# Minibinder mutations against a YlxR family protein

The target is a YlxR family protein from Armatimonadota.

Target sequence: MARLRTCVGCGQRLQQDDLLRIKCVEDRPQIVGARTSLPGRSAYVCPSEGCVRAAGKGRRLQRTLRREFKRGDVEGLIEELLCKLR

Starting binder sequence: HKSVEEIFEELANAEPESVDEFVEALNRLYQKYKDLEDEEFMMMNIAFDNLIEMLEEGYEVSEEEFDEIFPESEEIKEIAKRVYENIKKNQ

In silico complex, binder last:
Amino acid sequence: MARLRTCVGCGQRLQQDDLLRIKCVEDRPQIVGARTSLPGRSAYVCPSEGCVRAAGKGRRLQRTLRREFKRGDVEGLIEELLCKLR
Amino acid sequence: HKSVEEIFEELANAEPESVDEFVEALNRLYQKYKDLEDEEFMMMNIAFDNLIEMLEEGYEVSEEEFDEIFPESEEIKEIAKRVYENIKKNQ
């Protein structure tokens, strides 16, 4: 059974397998597989438009991943996620 | 109005003895305080999730790593260390 994790968009604790997983890859925030072995911190977000948009607000991803991303890279990730949900 | 530090002291006081108990205690804390709709509470839950992930992978968590996970509050960092140490001594 997957562990519960906190969605960075809505703050709900949900099963890890039900959430999108984001890591810093090549200095950019990127979606990774649910069970990746890549080292480092993860951010989790509900697969919903509302939570995906909220994840891009303020400095949530930067604080969660402890990395300073370019704003364009965060926006690019958010648009990629929104496209996948459609 | 409780501070985030006061809230997470309750997590340490639960004295979880395993990663499973840690996750359950964090979920009970979330259920108790979720209606505050406090962004700092949410962000601290995410920080404790990061510690949980390290424990699940079998890592020994260094002082430097505690500083990186909990950079803004020495009190929260000490709370996290207490939870971590209680789990490690019962493994």

Every structure and effect on binding described here comes from computation, not experiment.

## Binder helix 3 and its flanks

There is reason to expect that D49→L with E53→N makes binding much weaker. In the parent, here the starting design, both acids sit on helix 3. D49 hydrogen-bonds to target T6 and pairs with target R13, while E53 forms salt bridges with target R5 and R21. The mutant cannot be placed reliably, perhaps because these arginines lose their counter-charges, and it is dropped.

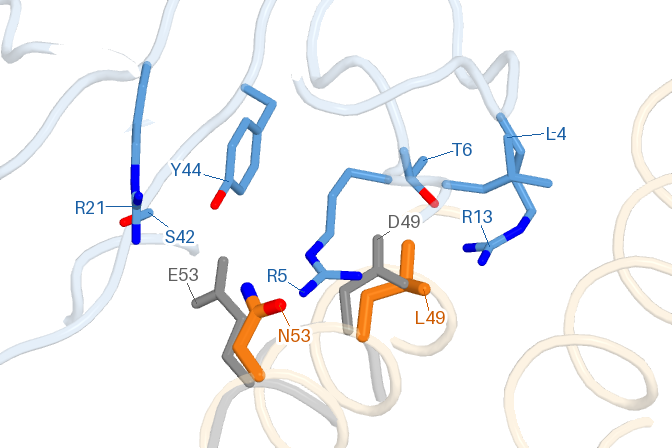
D49→L and E53→N overlaid on the parent's pose near target R5, T6, R13 and R21, with old side chains gray, new ones orange and target residues blue. Only one of the repeated predictions is pictured each time, with dashes for its possible hydrogen bonds; the text counts only contacts that most of the models share.

If we introduce P71→A, the prediction is steady binding. This loop proline rests against target R66, whereas alanine only grazes it, and binder M42 picks up target V8. The proline's contact seems dispensable, but the parent stays as it is.

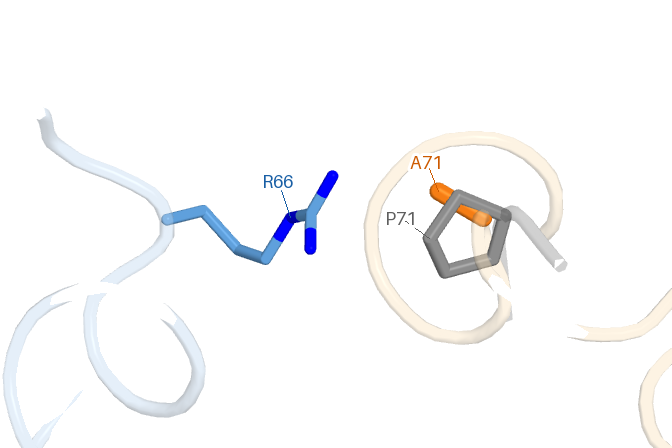
P71→A beside target R66.

When L26→F and D49→T are introduced into the parent, predicted binding is greatly weakened. L26, on helix 2, lies against target R13, the arginine that D49 pairs with. Again no reliable pose emerges. Both unplaced mutants lack the acid at 49, which points to that charge, although the bulkier phenylalanine may contribute.

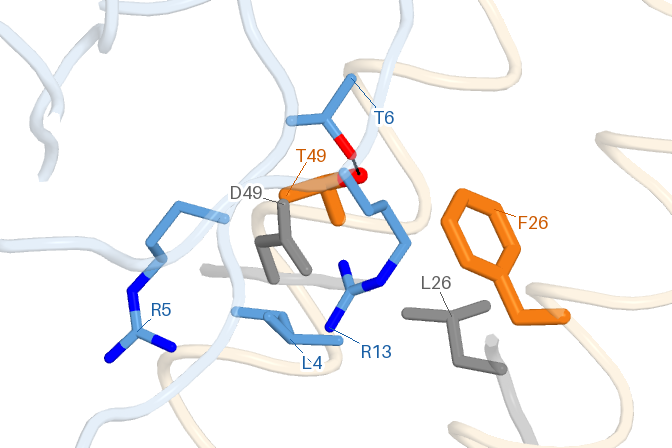
L26→F and D49→T near target R5, T6 and R13.

We can expect D49→E with E68→N to make binding neither stronger nor weaker. Glutamate keeps the hydrogen bonds to target T6 and the salt bridge to R13, suggesting that either acid serves. On helix 4, N68 retains a backbone hydrogen bond to target R66 but loses the one to R41. Neither mutation is kept.

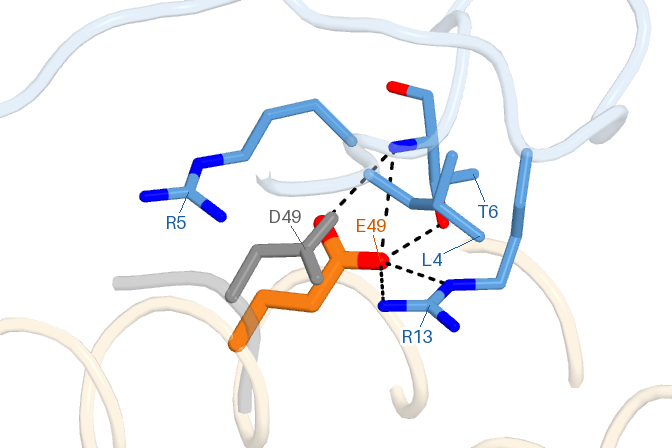
D49→E near target R5, T6 and R13.

If we introduce L26→Q and E53→M, modelled binding holds steady. Q26 lies against target R13 as leucine does. M53 trades the glutamate's salt bridges and hydrogen bond for packing against target R5, S42 and Y44, so a long neutral side chain can apparently stand in for the charge. The parent is unchanged.

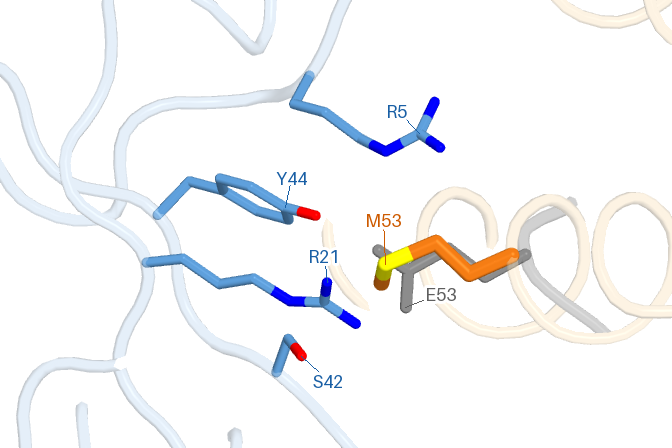
E53→M near target R5, R21, S42 and Y44.

When I46→D and E53→D enter the parent, computed binding is much weaker. D53 preserves the salt bridges to target R5 and R21. D46, however, replaces packing against target T6, V8 and T64 with a hydrogen bond to T64, and binder E39 and E40 lose their salt bridges to target R60 and R63. A charge in this largely nonpolar patch is the likelier cause, though it is not tested alone.

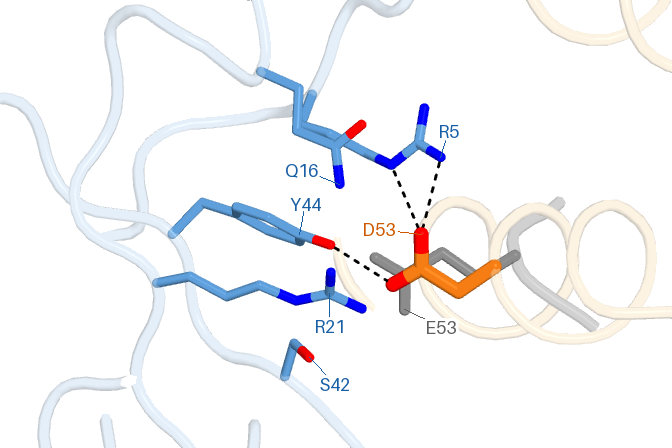
E53→D near target R5, R21 and Y44.

## The middle of helix 3

There is reason to expect that I46→V with I69→L makes binding stronger. Valine covers the same target residues as isoleucine (T6, V8 and T64), and nearby binder M42 now reaches V8. On helix 4, L69 settles against target R41, which isoleucine only brushes. Either change could improve the fit, and both pass into the new parent.

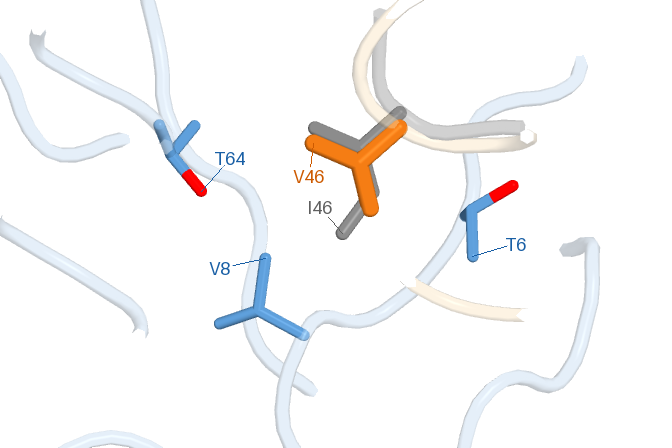
I46→V against target T6, V8 and T64.

If we introduce N50→D, the model predicts looser binding. Asparagine packs against target R41, while aspartate forms a salt bridge with it. Meanwhile binder L69 loses R41, and binder E53 loses its hydrogen bond to target Y44. The new charge pair apparently does not repay what it disturbs, so N50 stays.

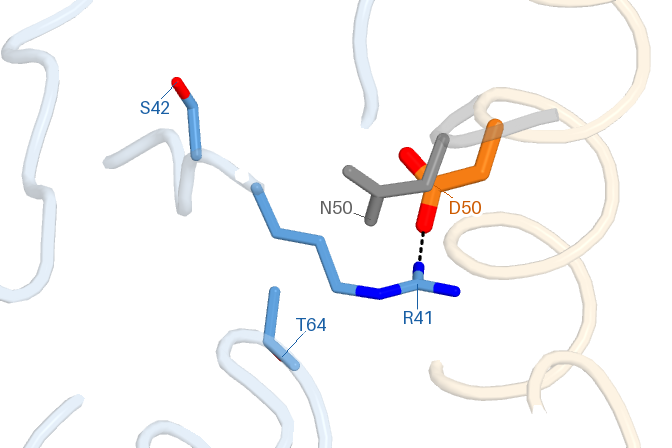
N50→D near target R41, S42 and T64.

## The start of helix 3 and the helix 2 edge

When E40→L and V46→I are introduced, predicted binding falls sharply. E40, early in helix 3, pairs with target R63, whereas leucine finds no lasting partner. I46 touches the same residues as valine, but binder M42 loses target V8, and binder E39 and M43 lose target R60. Both the missing charge and the extra bulk may count against this mutant.

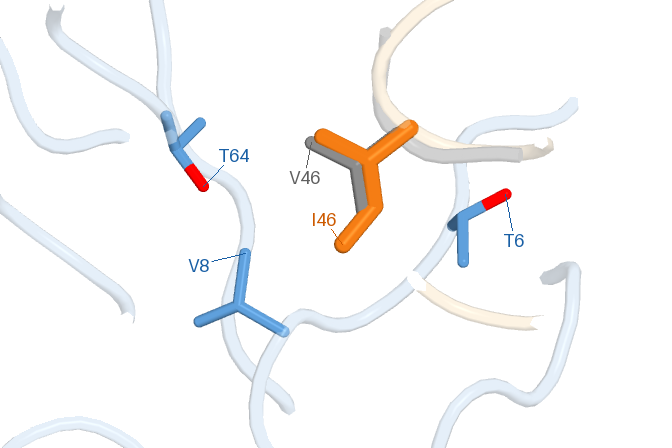
V46→I against target T6, V8 and T64.

We can expect E40→D with D67→W to make binding weaker. Aspartate keeps the charge but loses the salt bridge to target R63, presumably because it is too short. Binder position 67, on helix 4, makes no stable target contact with either side chain, so reach at 40 is the more visible explanation.

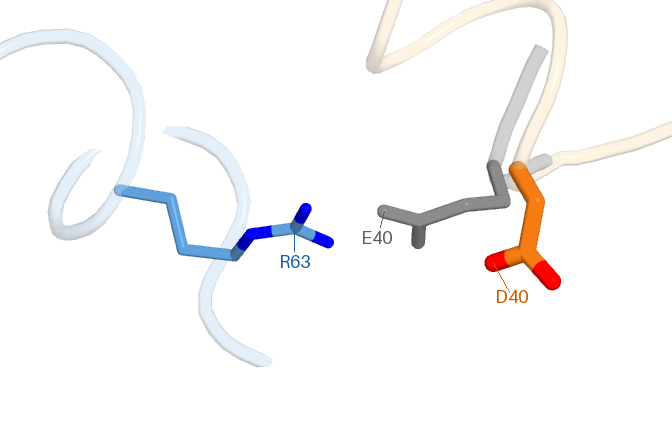
E40→D near target R63.

If we introduce M43→E, the expected result is far looser binding. The helix 3 methionine lies against target R60 and R63. Glutamate gives up R60 and pairs with R63, binder E39 switches from R60 to R63, and binder E40 loses its salt bridge. Another acid seems to upset the existing pairings while removing useful nonpolar surface. M43 stays.

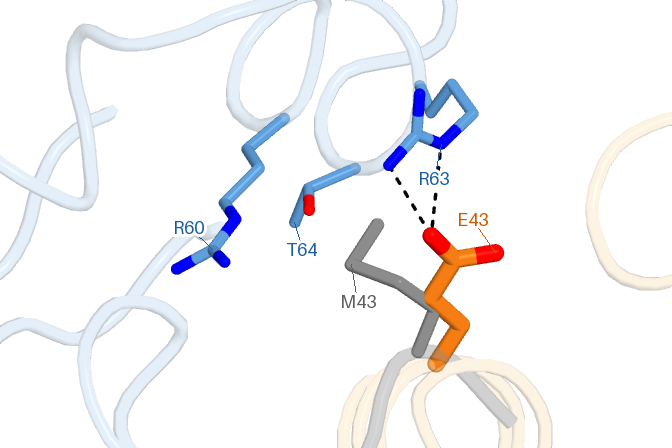
M43→E near target R60, R63 and T64.

When D20→F is introduced into the parent, modelled binding is greatly weakened. This helix 2 aspartate pairs with target R3 in the starting design, but it has no stable target contact in the present parent, and neither does phenylalanine. The contacts do not explain the drop, and D20 is retained.

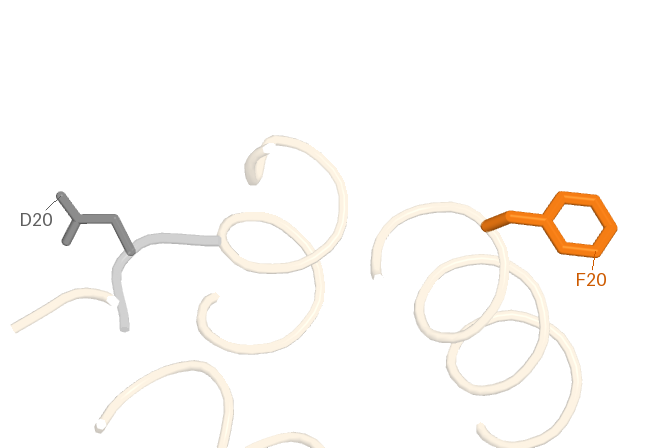
D20→F with the parent overlaid on the mutant's pose, where no target residue is near enough to draw.

## Helix 4 and the target's R41, R63 and R66

There is reason to expect that E68→L with P71→A makes binding stronger. L68 keeps the backbone hydrogen bond to target R66, and A71, like the proline in this parent, hardly meets R66. The gains are nearby: binder E65 pairs with target R41, L69 hydrogen-bonds through its backbone to R66, and E72 rests against target R63. Binder E53 loses its salt bridge to target R5.

Helix 4 may simply sit better. P71→A alone has little effect in the starting design, which hints at L68 without isolating it. This mutant becomes the parent.

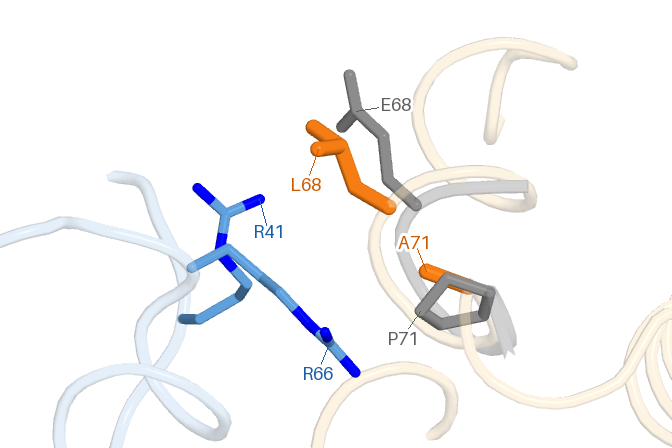
E68→L and P71→A near target R41 and R66.

If we introduce N50→Q and E65→S, we see looser binding in the prediction. Glutamine keeps the asparagine's contacts with target R41 and S42 and also reaches T64. Serine, however, drops the salt bridge to R41, and binder L69 loses its packing there. The hold on R41 may matter more than the added reach.

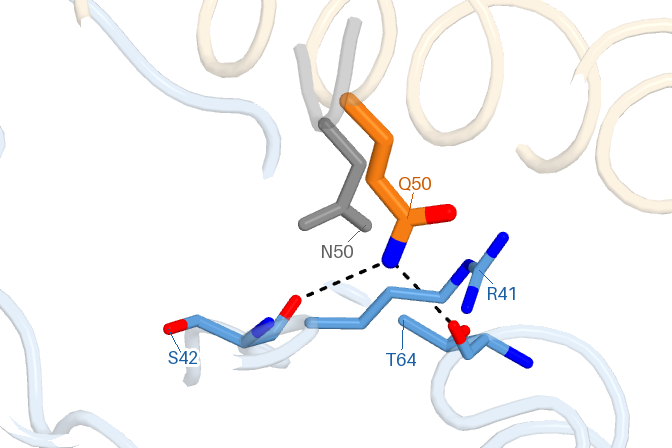
N50→Q near target R41, S42 and T64.

When E40→G enters the parent, computed binding is much weaker. The salt bridge to target R63 disappears, and although binder E39 takes up that arginine, binder E72 loses it and L69 loses target R41. Glycine may also destabilize helix 3. Leucine, aspartate and glycine all miss R63, suggesting that position 40 needs both length and charge.

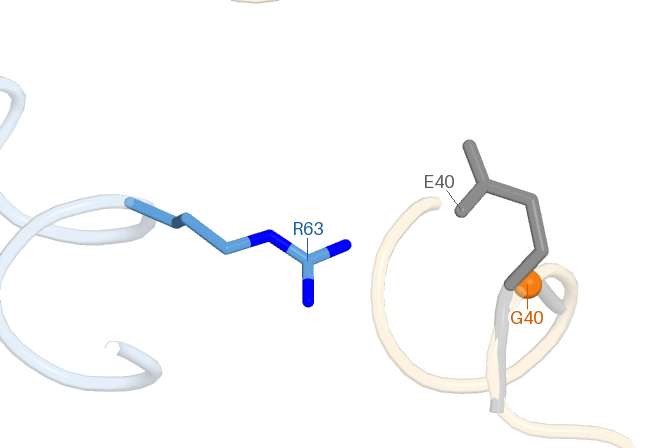
E40→G near target R63.

We can expect E65→T with A71→V to make binding far weaker. Like serine, threonine loses the salt bridge to target R41, and binder L69 again leaves that arginine. V71 only skims target R66, as alanine does. The repeated pattern suggests that E65 helps hold R41 against L69, though valine may share the cost. The parent stands.

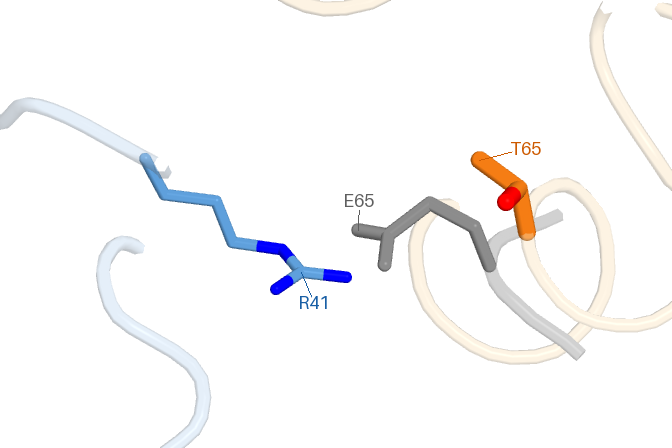
E65→T near target R41.

## Around target R3, R5 and R66

If we introduce V23→A, the prediction is tighter binding. On helix 2, valine makes only glancing contact with target R13, whereas alanine packs against target R3. The smaller side chain plausibly makes room for that arginine. A23 is carried into the parent.

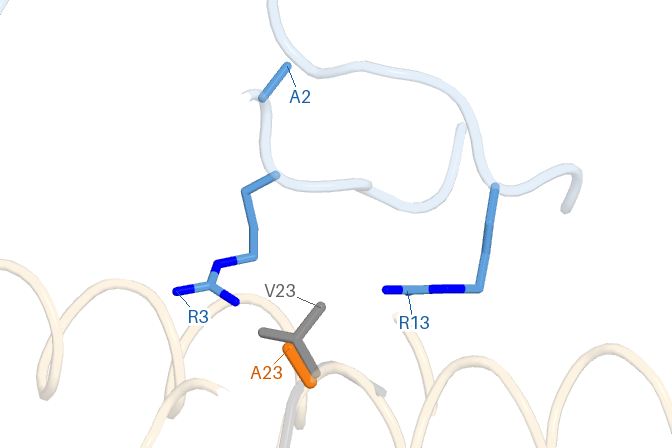
V23→A near target A2, R3 and R13.

When I52→V and L68→E are introduced into the parent, predicted binding is weakened. Binder position 52, on helix 3, scarcely meets target R3 and R5 with either residue. E68 gains a salt bridge to target R41 and keeps the backbone hydrogen bond to R66, but loses leucine's packing on R66. That packing may be worth more than the charge, although an effect of V52 cannot be excluded. Neither mutation is kept.

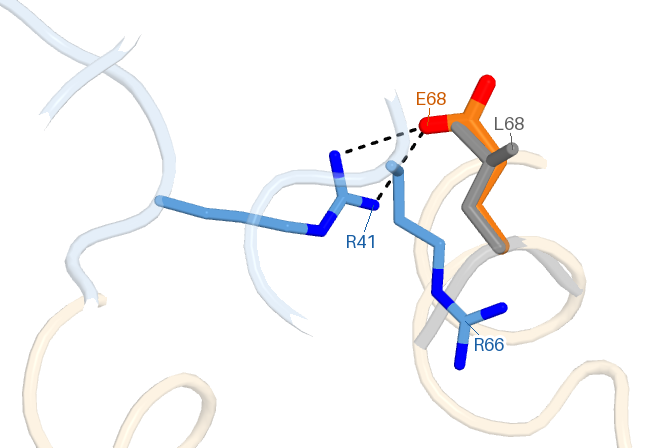
L68→E near target R41 and R66.

## What the target wants from a binder

The best design carries V23→A, I46→V, E68→L, I69→L and P71→A. It has a confidently modelled interface and is predicted to bind far better than the starting design.

Final binder sequence: HKSVEEIFEELANAEPESVDEFAEALNRLYQKYKDLEDEEFMMMNVAFDNLIEMLEEGYEVSEEEFDLLFAESEEIKEIAKRVYENIKKNQ

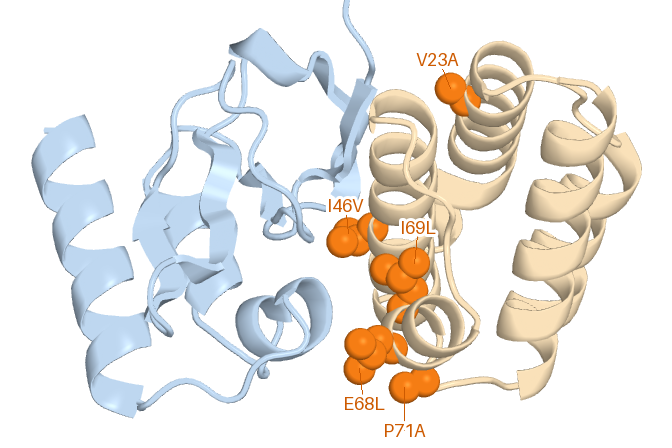
The final complex, with the target pale blue, the binder pale orange and side chains that differ from the start as orange spheres.

The predictions favor well-placed acids on this arginine-rich surface: aspartate or glutamate at binder position 49 for target T6 and R13, glutamate at 40 for target R63, and glutamate at 65 for target R41. They also favor keeping binder D20, which pairs with target R3 in the final design. Binder position 53 is more forgiving, accepting glutamate or methionine.

Between the charges, the models prefer nonpolar side chains that fit: binder V46 against target T6, V8 and T64, M43 along target R60 and R63, L68 and L69 against target R66 and R41, and a small A23 beside target R3. Evidence for 46, 68 and 69 comes only from paired mutations.

The predictions argue against removing the key acids, shortening binder E40 or putting a charge at 46. They also discourage adding an acid just because an arginine is near: at binder positions 43, 50 and 68, mutants gain a salt bridge, lose packing and are predicted to bind less well.